Biochemist: The target is a DUF503 domain-containing protein from bacteria: MIIGTLIMSIHIPASESLKGKRAVLRSPLTRTRNSFNVSIAEVDHLDKWQRATIGVACVNTDQKHANATLDKVVELWNRESDLQILDYDISLETIGLEWS

The starting nanobody, numbered sequentially along its chain, is: QVQLQESGGGLVQAGGSLRVSCAASGRGSLSRPIAWFRQAPGKEREFLAAMILASLLKYGDSVRGRFTISRDYAKNSVDLQLDGLRPEDTAVYYCAAAARFSKSVAEEEFAYWGQGTQVTVSS

Predicted structure:
Amino acid sequence: MIIGTLIMSIHIPASESLKGKRAVLRSPLTRTRNSFNVSIAEVDHLDKWQRATIGVACVNTDQKHANATLDKVVELWNRESDLQILDYDISLETIGLEWS
Amino acid sequence: QVQLQESGGGLVQAGGSLRVSCAASGRGSLSRPIAWFRQAPGKEREFLAAMILASLLKYGDSVRGRFTISRDYAKNSVDLQLDGLRPEDTAVYYCAAAARFSKSVAEEEFAYWGQGTQVTVSS
């Protein structure tokens, strides 16, 4: 079993409130949930007007597919004109299936 | 720590083609821009191509249209296809990884370097 994770550090330069940040994030969050078999949420900097940390997780049987899926999520977010990706990290972990 | 290993270098005739591969491993290796550079004896290191994201590619002016960078997910490698090779393409080819995500391709952004692979083009 493969668990894939993605963390994105986001800057929202034109945001002047938490309400403004949430409005910018709403579309890419919704499109990511609808386009990919992943879990996604804002997981840090919740009180910052111009920052967000986005966490993503997926389960797969194939490392290649998990990696490619998370790459596509990053590319979706990179195309957003109202935000900037400051950094991101992708990790893939193989979990053994063993019962004792 | 990211570790890089180049392969695929060799001797080829002018007009020929060669494929060099950059295998990346270690923590953070899946999340860093990967670039190819080359250095001929007595010359400065030259930027060739970078994969910032799988669909965000940058090319140096001297190699635009002749070299193609691509990702191989099965081998976890970033490859550079070298076409239309000329004797002046003779150099050591290096892959490098950035310390963090950045859209800049300045040499200073790249913290991790492979040992290099020799490409020699005969006339």

Structural biologist: All structures and binding outcomes here are computed predictions, not measurements.

Biochemist: First is S to I at binder position 55, in CDR2. The serine hydrogen-bonds to the target's helical E75 through both backbone and side chain. Does the mutation weaken the predicted hold?

Structural biologist: Yes, greatly. The binder shifts, leaving I55 against target A68, D71 and K72, while binder A54 also loses its bond to E75. Isoleucine has no hydroxyl to offer the glutamate, which probably undoes an anchor.

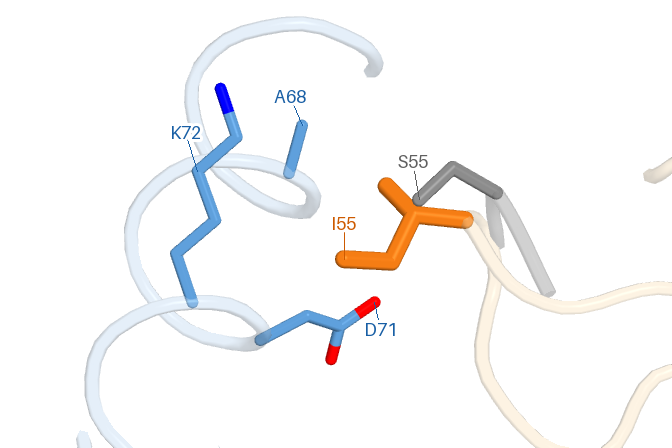
S to I at position 55 near target A68, D71 and K72, with the old binder overlaid on the new pose (old side chain gray, new orange, target blue). In every panel, a dashed line is a polar contact in that particular model; the text follows the consensus of the predictions, so the two can differ.

Biochemist: Next, L to T at position 53 in CDR2, with F to Y at 101 in CDR3. L53 rests against target N78 and Y88. F101 lies along target I85, D87 and Y88, with a backbone bond to D87. Keep or toss?

Structural biologist: Toss; predicted binding worsens. T53 reaches only Y88, and Y101 trades I85 for L86 and loses the backbone bond. Both mutations add polarity where nonpolar side chains sat, so either could be responsible.

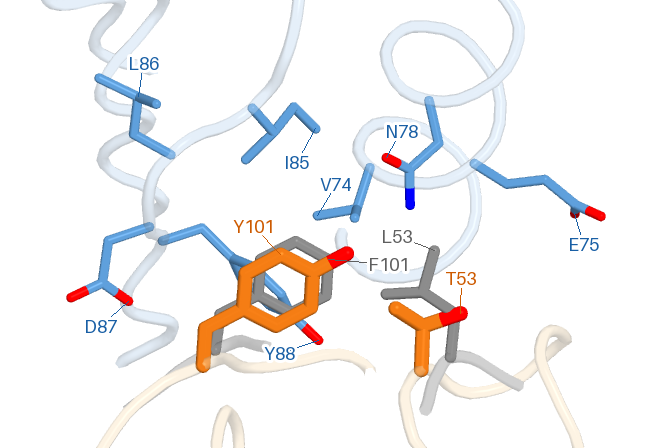
L to T at position 53 and F to Y at 101, with target N78, I85, D87 and Y88.

Biochemist: Up, down or flat for S to N at position 55, replacing the serine bonded to target E75?

Structural biologist: Far down, in the prediction. N55 touches E75 without hydrogen-bonding, and the backbone bonds from binder A54 and F101 disappear. Polarity alone seems insufficient; serine's compact geometry probably matters.

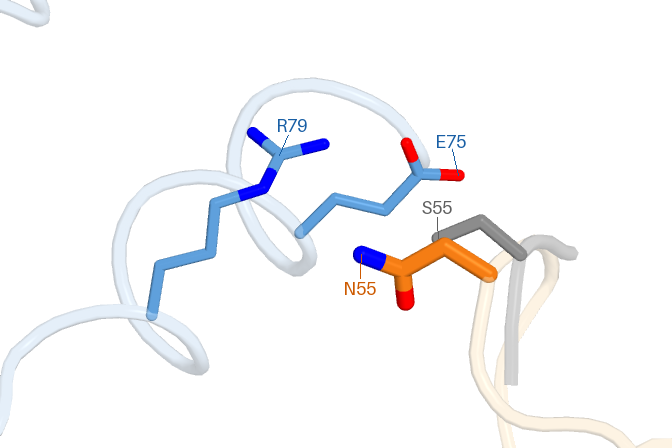
S to N at position 55, with target E75 and R79.

Biochemist: Does binding suffer with P to T at position 33 in CDR1 and F to Y at 110 in CDR3? Neither original residue contacts the target consistently.

Structural biologist: No, predicted binding is about the same, and the baseline stays. The replacements make no lasting contact either, which likely explains it. Binder S31 merely moves its hydrogen bond from the backbone of target I90 to that of Y88.

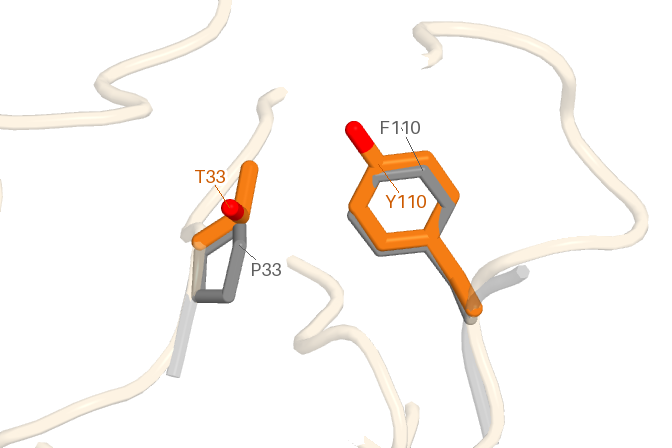
P to T at position 33 and F to Y at 110, with no target residue close enough to draw.

Biochemist: Keep or toss G to H at position 28 in CDR1, plus L to Y at 53? The glycine grazes target D89, and the leucine meets target N78 and Y88.

Structural biologist: Toss; modelled binding is much worse. H28 hydrogen-bonds to D89 and Y53 to N78, but binder A54 and F101 lose their backbone bonds. The larger ring may displace its neighbours, though the two mutations can't be separated.

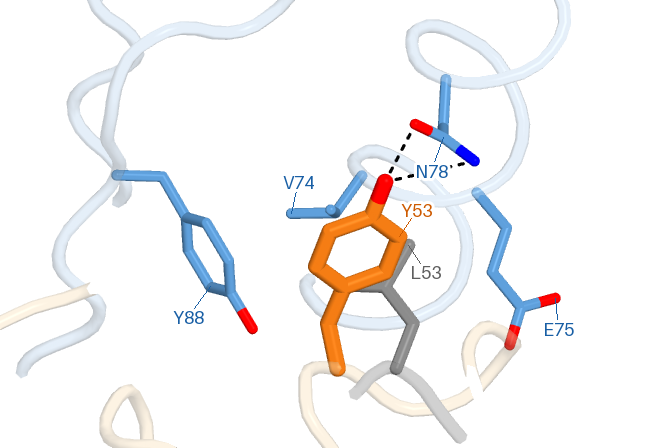
L to Y at position 53, with target V74, E75, N78 and Y88.

Biochemist: Now G to R at position 28, L to I at 30, and F to Y at 110. G28 skims target D89, L30 in CDR1 leans on target I90 and L92, and F110 has no stable contact. Which way does binding go?

Structural biologist: Up, as predicted, so all three enter the baseline. R28 forms salt bridges with target D87 and D89, I30 adds target S91 to the leucine's contacts, and Y110 stays clear. A positive charge suits this acidic strand, although this variant can't apportion the credit.

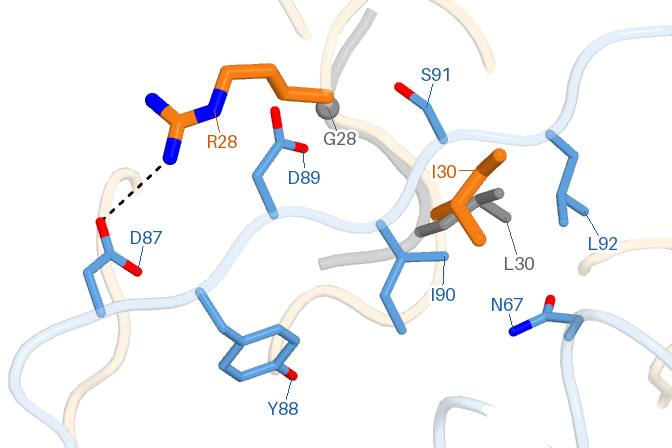
G to R at position 28 and L to I at 30, with target D87, D89, I90, S91 and L92.

Biochemist: On that baseline, do L to P at position 53 and R to K at 100 in CDR3 loosen the hold? L53 touches target E75, N78 and Y88, while R100 just brushes target D87.

Structural biologist: Yes, the predicted loss is large, and no reliable binding arrangement emerges. Proline could distort CDR2 and remove the leucine's packing, but the lysine may contribute too.

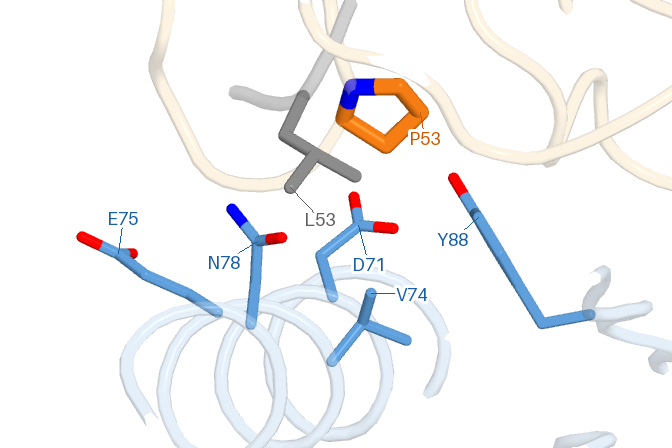
L to P at position 53, with target E75, N78 and Y88.

Biochemist: Keep or toss I to G at position 30 with S to T at 55? I30 covers target I90, S91 and L92, and S55 bonds to target E75.

Structural biologist: Toss; computed binding falls sharply, and the binder's placement is uncertain. Glycine removes a nonpolar side chain, while threonine keeps a hydroxyl but adds a methyl that might crowd the site. Either could do the damage.

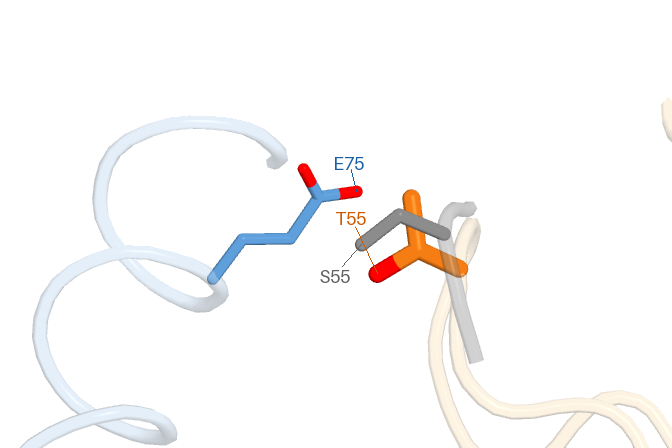
S to T at position 55, with target E75.

Biochemist: And S to H alone at position 55, where serine holds target E75: up, down or flat?

Structural biologist: Steeply down in the model, with no trustworthy pose to inspect. Every replacement so far is bulkier than serine, which suggests that a close approach to E75 needs a small hydrogen-bond donor.

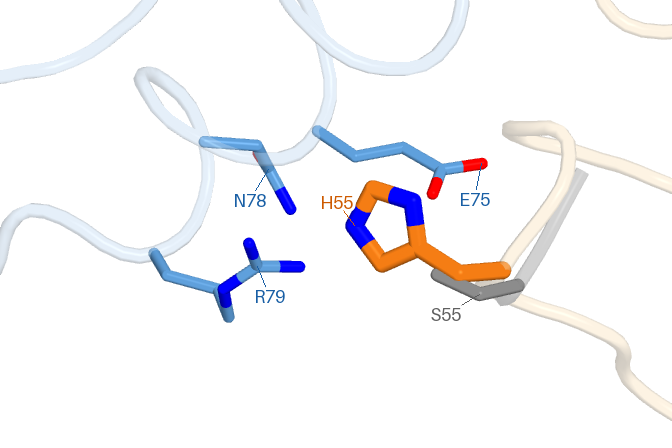
S to H at position 55, overlaid on the earlier design's pose, with target E75, N78 and R79.

Biochemist: Does A to P at position 98 in CDR3 reduce the hold? The alanine has no regular target contact.

Structural biologist: No, the predicted hold is firmer, and P98 joins the baseline. It has no regular contact either, so contacts don't explain the gain. Proline might stiffen the loop in a useful shape.

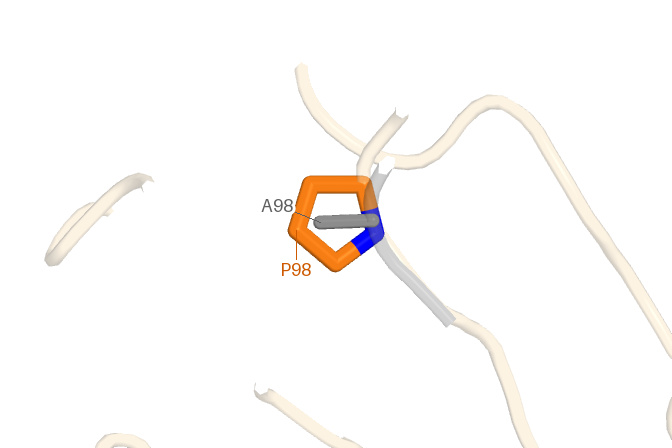
A to P at position 98, with no target residue close enough to draw.

Biochemist: What about P to T at position 33 with E to A at 109 in CDR3? P33 now grazes target Y88, and E109 makes no lasting contact. Keep or toss?

Structural biologist: Keep both in the baseline; predicted binding improves. Their own contacts hardly change, but binder L53, A54 and R100 gain contact with target V74, D71 and D87 respectively, while binder R32 lets go of D87 and Y88. Removing a negative charge may help against this acidic surface, or the loops may settle differently. Neither mutation is isolated.

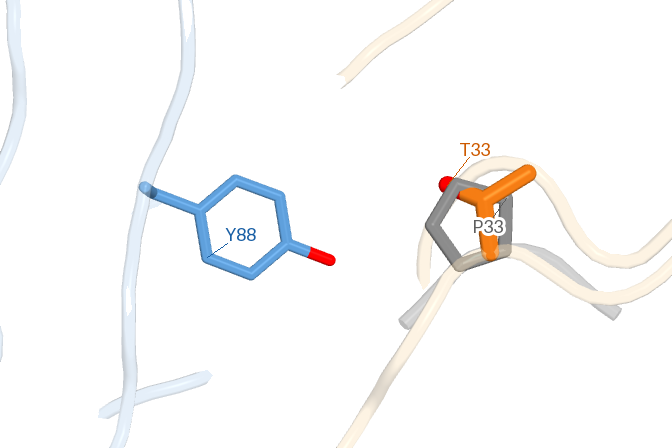
P to T at position 33, with target Y88.

Biochemist: Up, down or flat for R to Y at position 28? The arginine pairs with target D87 and D89 and bonds to the backbone of Y88.

Structural biologist: Predicted binding goes far down. Y28 has no persistent contact, and binder I30 loses target I90 and L92. Binder R32 steps in at D87 and Y88, evidently without compensating. R28's charge and reach probably help hold CDR1 in place.

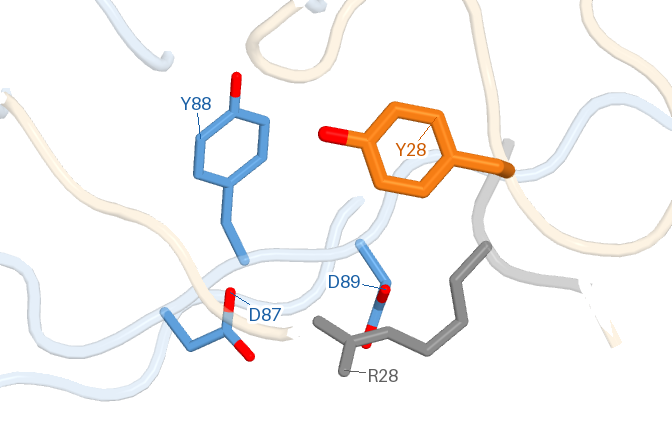
R to Y at position 28, with target D87, Y88 and D89.

Biochemist: Take A to V at position 54, R to G at 100, and F to Y at 101. A54 touches target D71 and bonds to E75 through its backbone, R100 rests on target D87, and F101 lines target I85, D87 and Y88. Is the hold reduced?

Structural biologist: Yes, severely in the prediction, which finds no dependable pose. Y101 has now appeared in two weaker variants, but never alone. Extra bulk at 54 or a more flexible CDR3 could also be responsible.

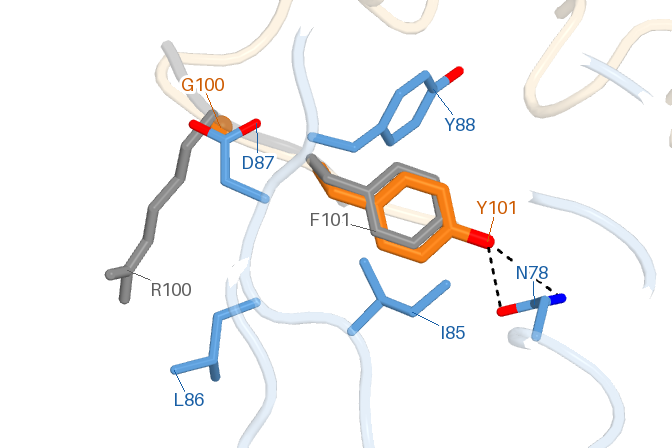
R to G at position 100 and F to Y at 101, with target I85, D87 and Y88.

Biochemist: Keep or toss I to S at position 30, where isoleucine sits against target I90 and L92?

Structural biologist: Toss; expected binding is much poorer. S30 still reaches I90 but loses L92. A small polar side chain probably covers too little of this hydrophobic patch.

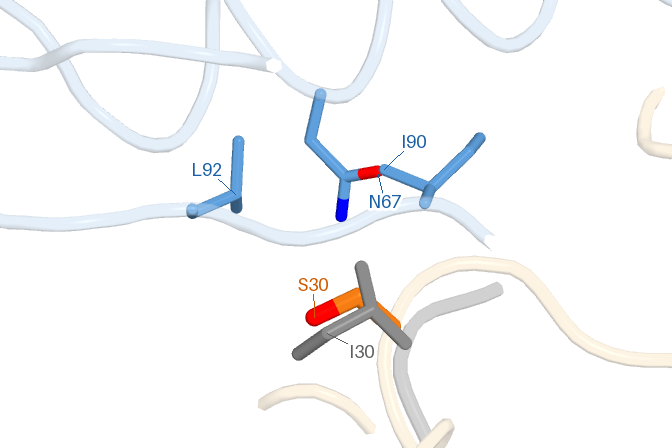
I to S at position 30, with target N67, I90 and L92.

Biochemist: Which direction for I to L at position 30, A to V at 54, and L to A at 56 in CDR2? I30 meets target I90 and L92, A54 meets target D71 and E75, and L56 lightly touches target E75 and N78.

Structural biologist: Down by a large predicted margin. L30 and V54 retain those contacts, while A56 falls out of reach. Binder S31 gives up hydrogen bonds to target N67, D71 and Y88 and moves toward D89 and I90. That rearrangement may be costly, but I can't assign it to one mutation.

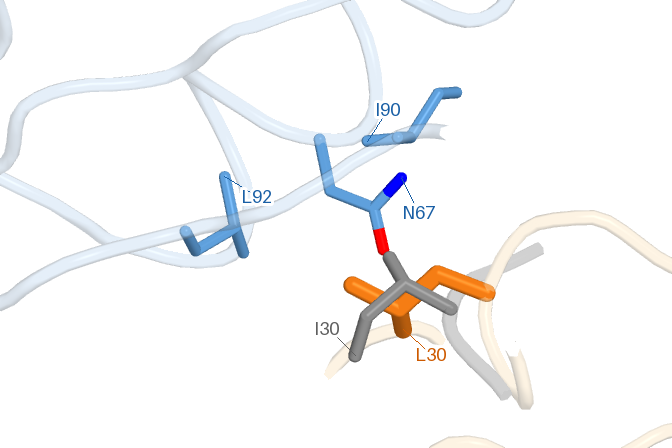
I to L at position 30, with target N67, I90 and L92.

Biochemist: Does I to M at position 52 in CDR2 weaken the hold? The isoleucine only skims target Y88.

Structural biologist: Yes, predicted binding drops heavily, with no convincing placement of the binder. So slight a contact doesn't explain that. The branched isoleucine may support the loop's shape.

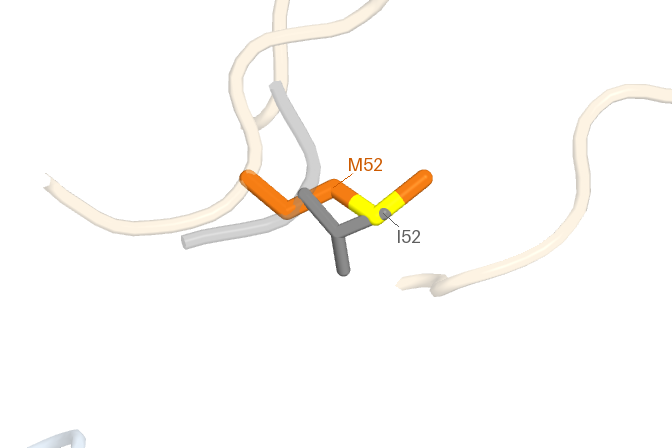
I to M at position 52, with no target residue close enough to draw.

Biochemist: Which design comes out best overall?

Structural biologist: The baseline carrying R28, I30, T33, P98, A109 and Y110. It is predicted to bind far better than the starting nanobody, with a confidently modelled interface. Its sequence is: QVQLQESGGGLVQAGGSLRVSCAASGRRSISRTIAWFRQAPGKEREFLAAMILASLLKYGDSVRGRFTISRDYAKNSVDLQLDGLRPEDTAVYYCAAPARFSKSVAEEAYAYWGQGTQVTVSS

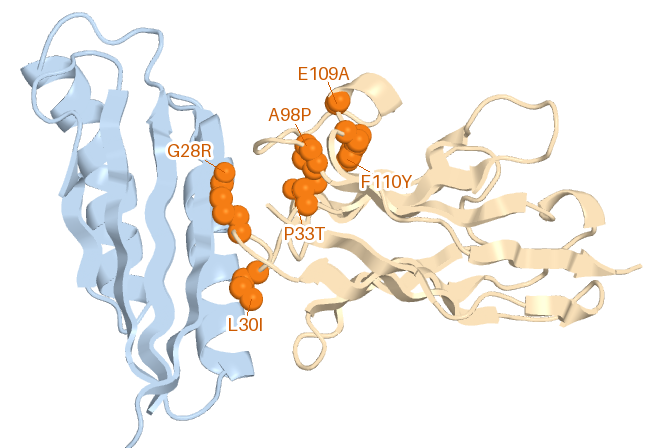
The whole final complex, with the target pale blue, the binder pale orange, and side chains that differ from the start as orange spheres.

Biochemist: So what does this target want from a binder?

Structural biologist: Along the target's strand, the predictions favor arginine at binder position 28 for the acidic D87 and D89, and a sizeable aliphatic residue at 30 for I90 and L92. On the target's helix, they favor the small serine at 55, bonding to E75 beside the backbone of binder A54.

The best model also retains binder L53 between helix and strand, and F101 against target I85, D87 and Y88, although neither was changed alone. Binder S31, K103 and framework Y73 add hydrogen bonds to the helix. Away from direct contact, proline is preferred at 98.

The predictions argue against enlarging S55, swapping R28 for tyrosine, making position 30 small and polar, or assuming that a residue with little contact, such as I52, is free to change.